# Side-chain replacements in a nanobody against CSUB_C1074

The target is the UPF0201 protein CSUB_C1074 from Caldiarchaeum subterraneum.

Target sequence: MNLSATVTAPVNFTEDEEKVAKALLNIFPKAVLIQKGDGKVVAHVEGTAGFEKLRMIIRSRRIRNTVRALLNKGLRDNTVTFYLNKQAASVGKVSFFEEGEVMALGPITVVVETDEPKKFIEWLTE

Starting nanobody, numbered sequentially rather than by an antibody scheme: DVQLQESGGGLVQAGGSLRLSCAASGSVSSFDNMGWWRQAPGKEREFVARISNDGDTELADSVKGRFTISIDSAENTLALQMNRLKPEDTAVYYCFAYSSRSYWGQGTQVTVSS

Backbone model:
């Protein structure tokens, strides 16, 4: 399964850029930061190893079915898009948003690219 | 549409050196980030090194002190100088660039014999 993601979080003028970057890395600890500036932090996530912490959090919180449904709603072609609460991530917690929800400081946007999106969703929520 | 092309791979004995280059169809200075990733047989692709447009660099722990990433503005290329190569450095090396989206090269094979 070819699998990667681009993870983007906005940095509002009242926020600390390094704290926003840390929030991303709390959920994706193997991610590589590829941009800081222009009001955002961007990271690259590679392979199933890059998603292992998120997978473990989903399992430990017993939210697999809810997450699976949400990921399927974000599936378009070979892309799966989902949104995480940036404030929850800052303390190592995972909270999902639906697309279009208004969030005061904006979400962490995760855009997954994979040649097997249904296999990815099943694996992540297994 | 950005195209990336790696060169400089090959076979080298352990302890040797190689210099990889990546040519971009656009200016290398226009990317927010460029870097190198590698994939050994049967493994997922792993991070090697990155350089941001302000010159800030990061290298993977496994290559720190041995590899150097740089941009050659005169040749419009990204470079990876690889010194003191080990058999575990054997992989296909991919050039990576980010500007609004990610771009990948086709890869160049590096093989380090003992």
């Amino acid at each position: 399964m070819n699998l990667s993601a681009t993870v983007t979080a906005p940095v509002n003028f009242t926020e600390d850029e390094e704290k926003v970057a840390k929030a991303l890395l709390n959920i994706f600890p193997k991610a590589v930061l590829i941009q800081k500036g222009d009001g955002k932090v961007v990271a690259h996530v590679e392979g199933t190893a890059g998603f292992e912490k998120l997978r473990m959090i989903i399992r430990s919180r017993r939210i697999r079915n809810t997450v699976r449904a949400l990921l399927n709603k974000g599936l378009r072609d070979n892309t799966v898009t989902f949104y995480l609460n940036k404030q929850a991530a800052s303390v190592g917690k995972v909270s999902f948003f639906e697309e279009g929800e208004v969030m005061a400081l904006g979400p962490i946007t995760v855009v997954v690219e994979t040649d097997e999106p249904k296999k990815f969703i099943e694996w992540l929520t297994e | 549409d950005v195209q990336l092309q790696e060169s400089g791979g090959g076979l080298v004995q352990a302890g040797g050196s190689l210099r990889l280059s990546c040519a971009a169809s656009g200016s290398v200075s226009s990317f927010d980030n460029m870097g190198w990733w590698r994939q050994a047989p049967g493994k997922e692709r792993e991070f090697v090194a990155r350089i941001s447009n302000d010159g800030d660099t990061e290298l993977a722990d496994s290559v720190k002190g041995r590899f150097t990433i740089s941009i050659d503005s005169a040749e419009n290329t990204l470079a990876l100088q690889m010194n003191r190569l080990k058999p575990e450095d054997t992989a296909v090396y991919y050039c990576f660039a980010y500007s609004s989206r990610s771009y990948w090269g086709q890869g160049t094979q590096v093989t380090v014999s003992s």

All structures and binding effects here are computed, and only experiments could confirm them.

1. What happens when the starting binder's CDR3 loop takes the replacement phenylalanine 96 to leucine? Predicted binding is greatly reduced. Phe96 rests against Ile34 on a target strand, while the leucine variant cannot be placed reliably on the target. Leucine is also hydrophobic, but it may be too small to stand in for the ring.

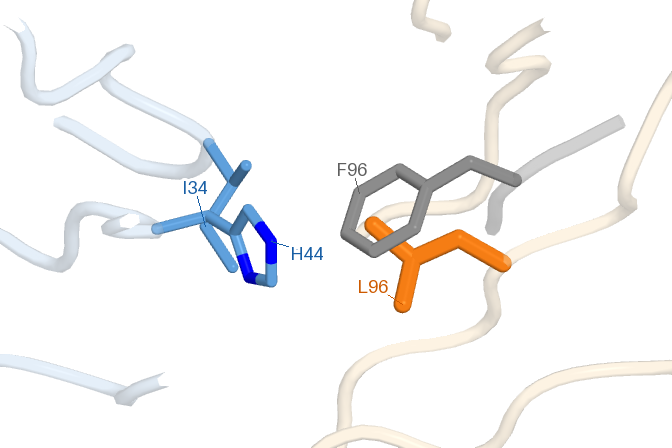
Phenylalanine 96 to leucine, with the old side chain gray, the new one orange, and target Ile34 and His44 blue. Throughout, dashed lines are the polar contacts of just the one model drawn; some don't hold up in repeat predictions, and the text doesn't count them.

2. How does the binder fare with asparagine 33 to alanine in CDR1, together with tyrosine 98 to phenylalanine in CDR3? The pair sharply reduces predicted binding. Ala33 still touches target Ile34, and Phe98 keeps target Ile34 and Val42 but trades Gln35 for Thr6. Binder Arg50 gains contact with Ile34, while binder Glu44 loses its hydrogen bond to the backbone of target Ala49. Neither replacement can be blamed alone.

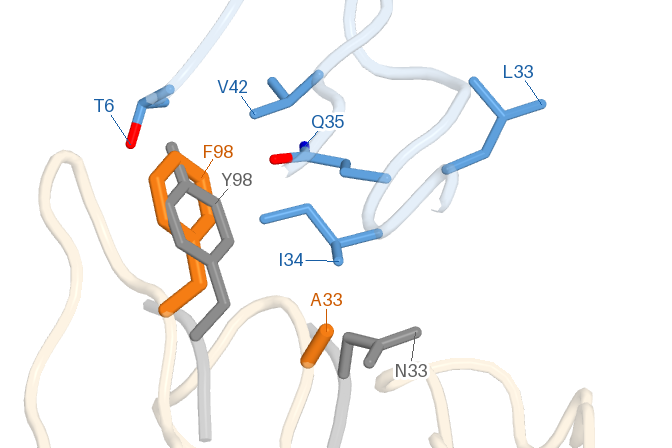
Asparagine 33 to alanine and tyrosine 98 to phenylalanine, near target Thr6, Ile34, Gln35 and Val42.

3. What if asparagine 33 to serine accompanies tyrosine 98 to phenylalanine? Predicted binding is reduced relative to the start. Ser33 exchanges packing against target Ile34 for a hydrogen bond to its backbone, Phe98 keeps the tyrosine's partners, and binder Glu44 again loses its bond to Ala49. Serine costs less than alanine in this pairing, perhaps thanks to the new bond.

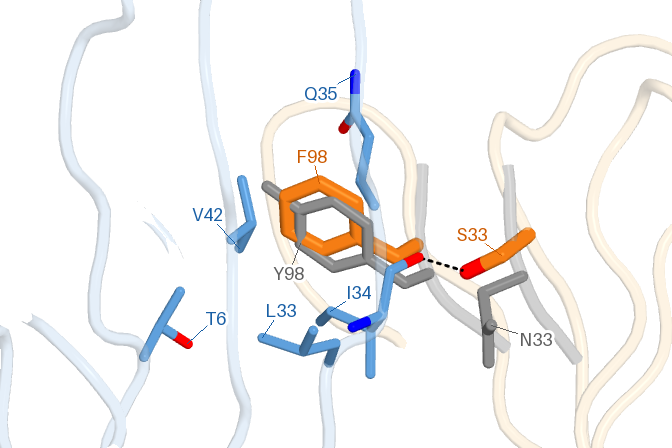
Asparagine 33 to serine and tyrosine 98 to phenylalanine, near target Ile34, Gln35 and Val42.

4. What does asparagine 33 to phenylalanine do alone? It greatly reduces predicted binding. Asn33 lies against target Ile34, and with the ring there, no dependable bound arrangement emerges. The space beside the strand may be too tight for so large a group.

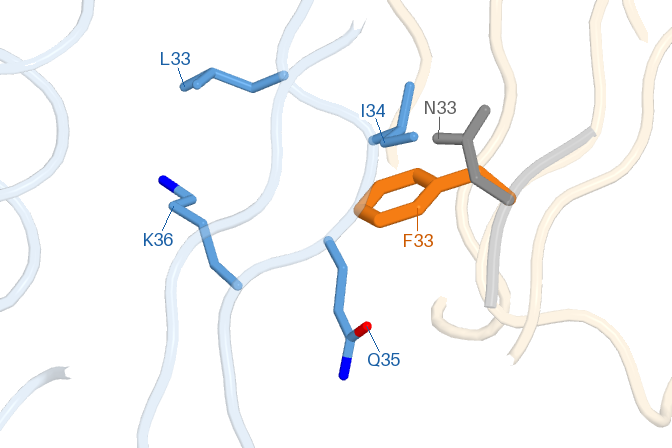
Asparagine 33 to phenylalanine, overlaid on the earlier pose beside target Leu33, Ile34, Gln35 and Lys36.

5. In CDR2, what follows from arginine 50 to phenylalanine? Predicted binding is steeply reduced. Arg50 touches target Leu33 and hydrogen-bonds to its backbone, whereas the variant's placement is uncertain. A phenyl ring cannot donate that bond, which may explain the loss.

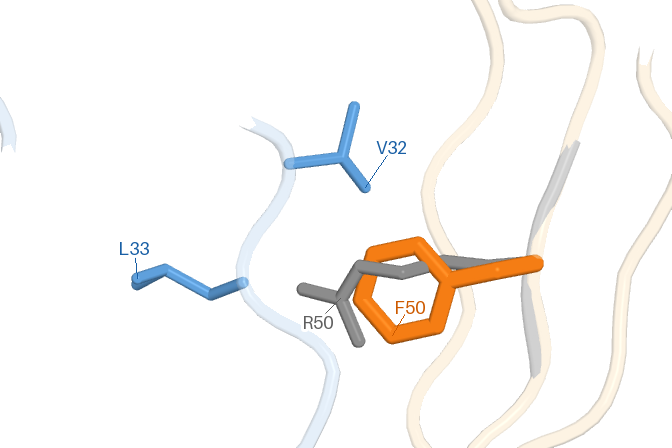
Arginine 50 to phenylalanine, overlaid on the earlier pose beside target Val32 and Leu33.

6. And what of arginine 50 to lysine? Predicted binding is improved, and this variant becomes the running best. Lys50 preserves the hydrogen bond to the backbone of target Leu33 but shifts its packing from Leu33 to Val32. Its slimmer chain plausibly fits better while still delivering a charged donor.

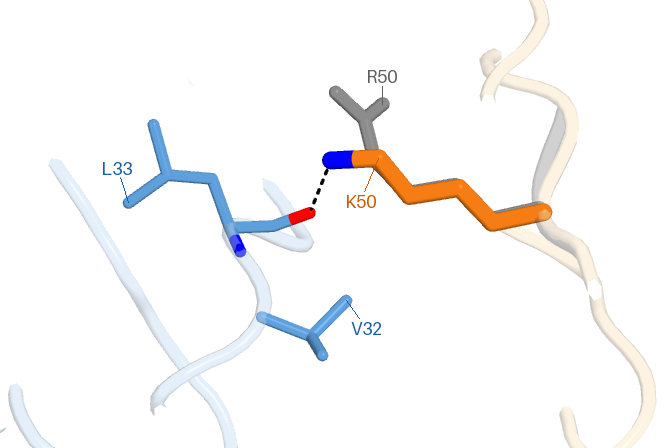
Arginine 50 to lysine, with target Val32 and Leu33.

7. With Lys50 carried forward, what does tyrosine 98 to phenylalanine do by itself? Predicted binding is greatly reduced. Tyr98 lies against target Ile34, Gln35 and Val42, and without its hydroxyl the binder has no convincing position. The hydroxyl appears to matter, although these packing contacts do not show why.

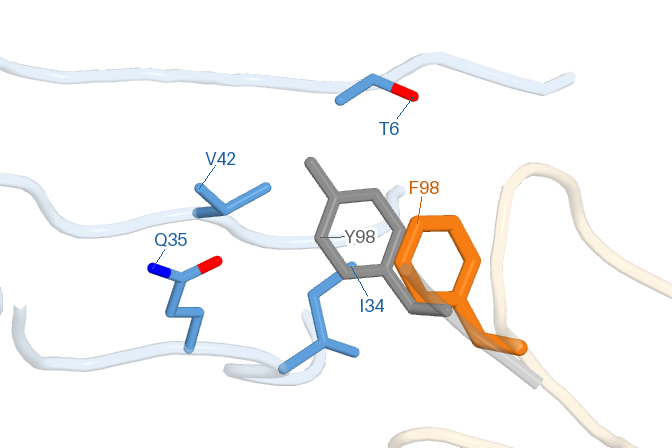
Tyrosine 98 to phenylalanine, with target Thr6, Ile34, Gln35 and Val42.

8. What happens when serine 102 to leucine, also in CDR3, joins tyrosine 98 to phenylalanine? Against the running best, predicted binding is again much reduced. Ser102 only grazes target Thr6, and the new complex is too uncertain to assign contacts. Since Phe98 alone is already costly, this says little about leucine except that it offers no rescue.

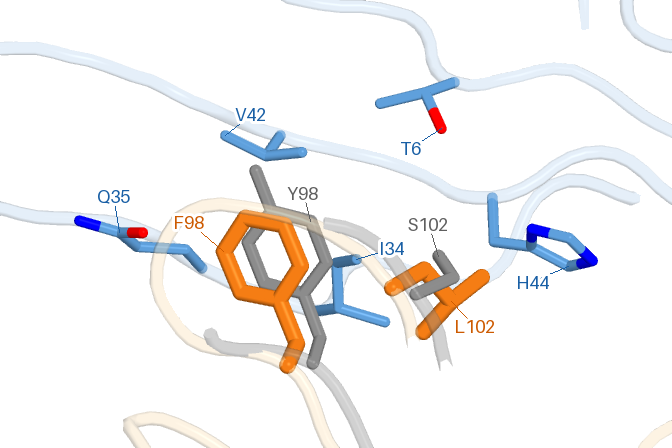
Tyrosine 98 to phenylalanine and serine 102 to leucine, near target Thr6, Ile34, Gln35 and His44.

9. How does lysine 50 to tyrosine turn out? It strongly reduces predicted binding. Lysine reaches target Val32 and the Leu33 backbone, but the tyrosine variant yields no trustworthy complex. Tyrosine can donate a hydrogen bond too, so shape or positive charge probably also counts.

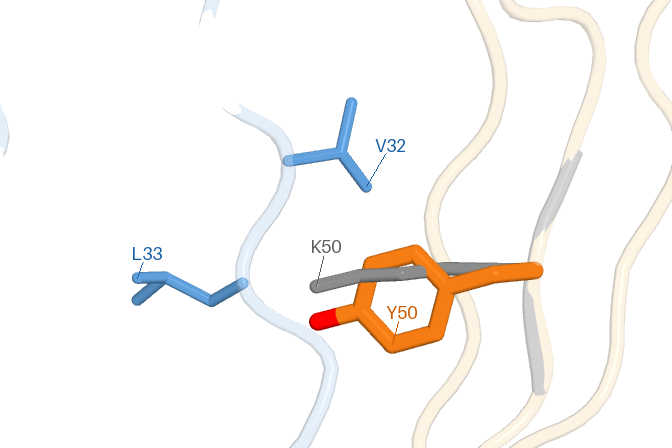
Lysine 50 to tyrosine, overlaid on the earlier pose beside target Val32 and Leu33.

10. What about lysine 50 to methionine? Predicted binding is heavily reduced, and the binder's position is again unclear. Methionine resembles lysine's flexible stem but lacks the amino group that bonds to the backbone of target Leu33. Hydrophobic contact with Val32 alone seems unlikely to suffice.

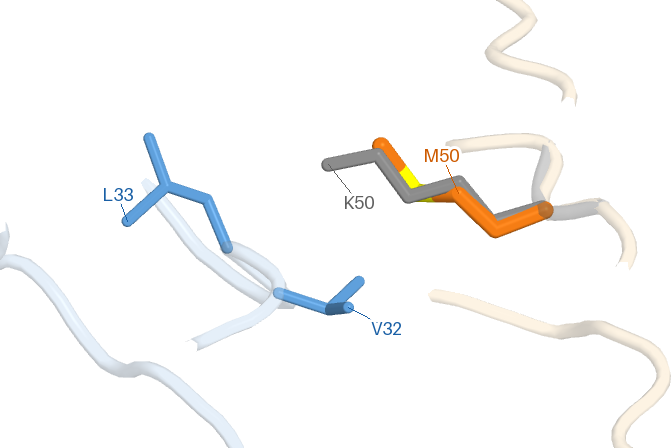
Lysine 50 to methionine, overlaid on the earlier pose beside target Val32 and Leu33.

11. What comes of phenylalanine 96 to tyrosine? The result is a large reduction in predicted binding. Both rings lie against target Ile34, so the contacts do not explain it. One possibility is that the added hydroxyl is buried without a partner.

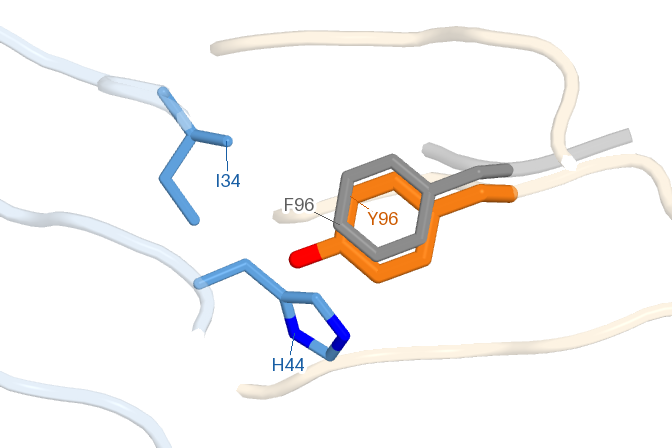
Phenylalanine 96 to tyrosine, with target Ile34 and His44.

12. How does the interface respond to tyrosine 98 to arginine? Predicted binding is greatly reduced. The tyrosine's contacts with target Ile34, Gln35 and Val42 give way to an uncertain complex. A flexible, charged side chain probably suits this largely hydrophobic patch poorly.

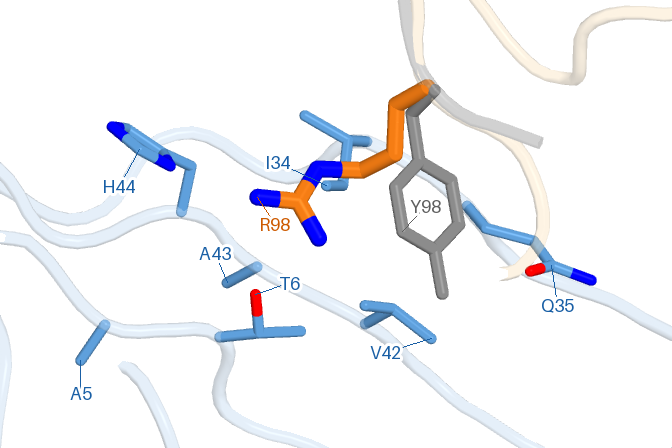
Tyrosine 98 to arginine, overlaid on the earlier pose near target Thr6, Ile34, Gln35, Val42 and His44.

13. And if the replacement is tyrosine 98 to methionine? Here too, predicted binding is sharply reduced, with no reliable placement. Methionine could in principle suit target Ile34 and Val42, so the site seems to require more than hydrophobicity, perhaps a rigid ring with a polar tip.

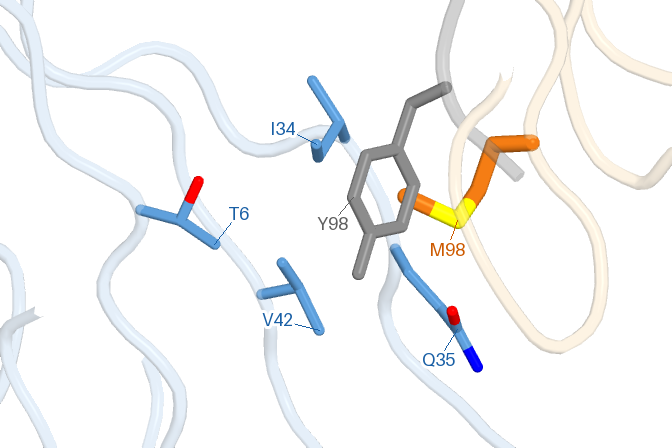
Tyrosine 98 to methionine, with target Thr6, Ile34, Gln35 and Val42.

14. What do aspartate 32 to proline in CDR1 and phenylalanine 96 to tryptophan do together? They greatly reduce predicted binding. Asp32 touches target Gln35, but Pro32 has no lasting partner, while Trp96 stays against target Ile34. Binder Asn33 switches from packing against Ile34 to bonding with its backbone, and binder Trp104 meets target His44. Meanwhile, binder Glu44 loses its packing against target Thr48, and Lys50 its bond to the Leu33 backbone. Either replacement could be shifting the interface.

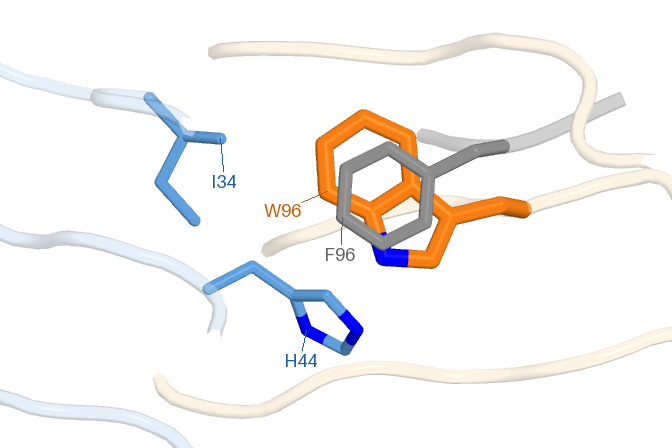
Phenylalanine 96 to tryptophan, with target Ile34 and His44.

15. What is the effect of serine 102 to lysine? Predicted binding is improved, and Lys102 joins Lys50 in the running best. Where serine hardly reaches target Thr6, lysine packs against and hydrogen-bonds to target Thr6 and His44, and also bonds to the Ala5 backbone. Its length apparently brings a donor to polar groups beyond serine's reach.

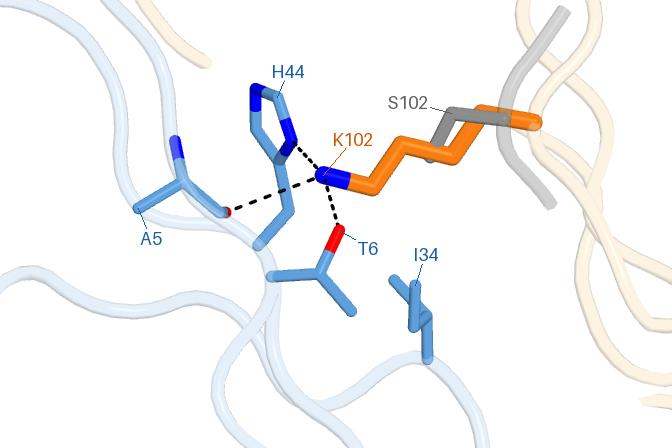
Serine 102 to lysine, with target Ala5, Thr6, Ile34 and His44.

16. How do aspartate 32 to isoleucine and asparagine 33 to threonine fare together? They improve predicted binding, and both enter the running best. Ile32 keeps the contact with target Gln35, while Thr33 retains packing against target Ile34 and adds a hydrogen bond to its backbone. Binder Tyr98 gains a hydrogen bond to Gln35 but leaves target Val42, and binder Trp37 loses contact with target Glu46. Threonine's methyl and hydroxyl may suit packing and bonding at once, but the credit cannot be divided between the replacements.

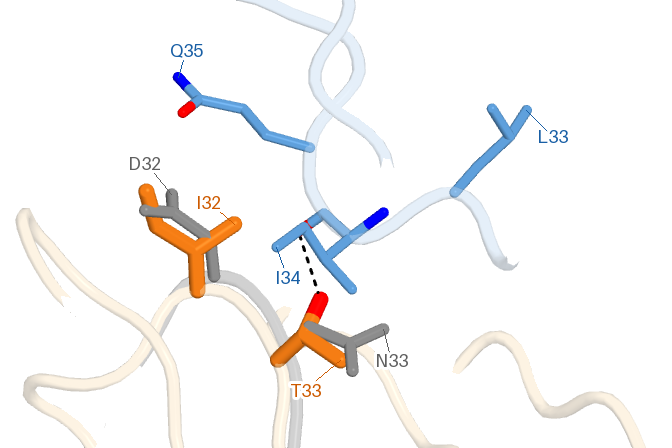
Aspartate 32 to isoleucine and asparagine 33 to threonine, with target Leu33, Ile34 and Gln35.

The best design overall carries Ile32, Thr33, Lys50 and Lys102. Its predicted binding is greatly improved over the start, and its interface is modelled with confidence.

Final sequence: DVQLQESGGGLVQAGGSLRLSCAASGSVSSFITMGWWRQAPGKEREFVAKISNDGDTELADSVKGRFTISIDSAENTLALQMNRLKPEDTAVYYCFAYSSRKYWGQGTQVTVSS

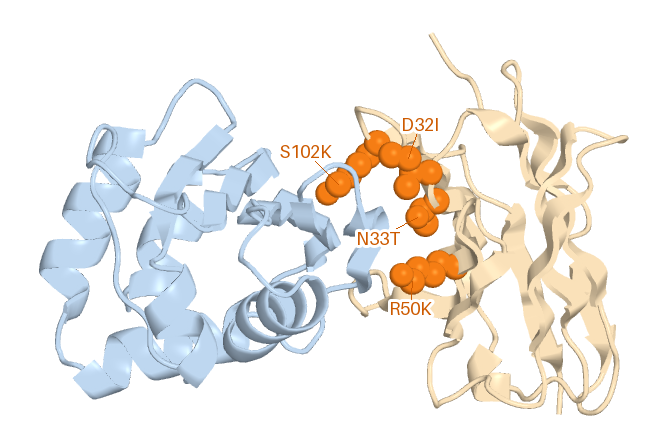
The final complex, with the target pale blue, the binder pale orange, and side chains that differ from the start as orange spheres.

What, then, does this target want from a binder? The predictions favor covering its strand from Val32 to Gln35 with close packing and hydrogen bonds to the backbone. Binder Phe96 and Tyr98 both rest on target Ile34, and every variant that alters either has reduced predicted binding. Positions 50 and 102 favor a long, positively charged donor, with lysine the best of those tried. In CDR1, isoleucine at 32 and the small, polar threonine at 33 are favored as a pair.

The binder's framework also carries the modelled interface, though no replacement tests it. Trp37 and Phe47 cover target Val32, Trp37 also meets His44, Glu44 hydrogen-bonds to target Thr48 and Ala49, and Arg45 forms a salt bridge with target Glu46.

The predictions argue against a bulky ring at 33, uncharged side chains at 50, and even modest changes to the central aromatics, whether adding a hydroxyl at 96 or removing one at 98.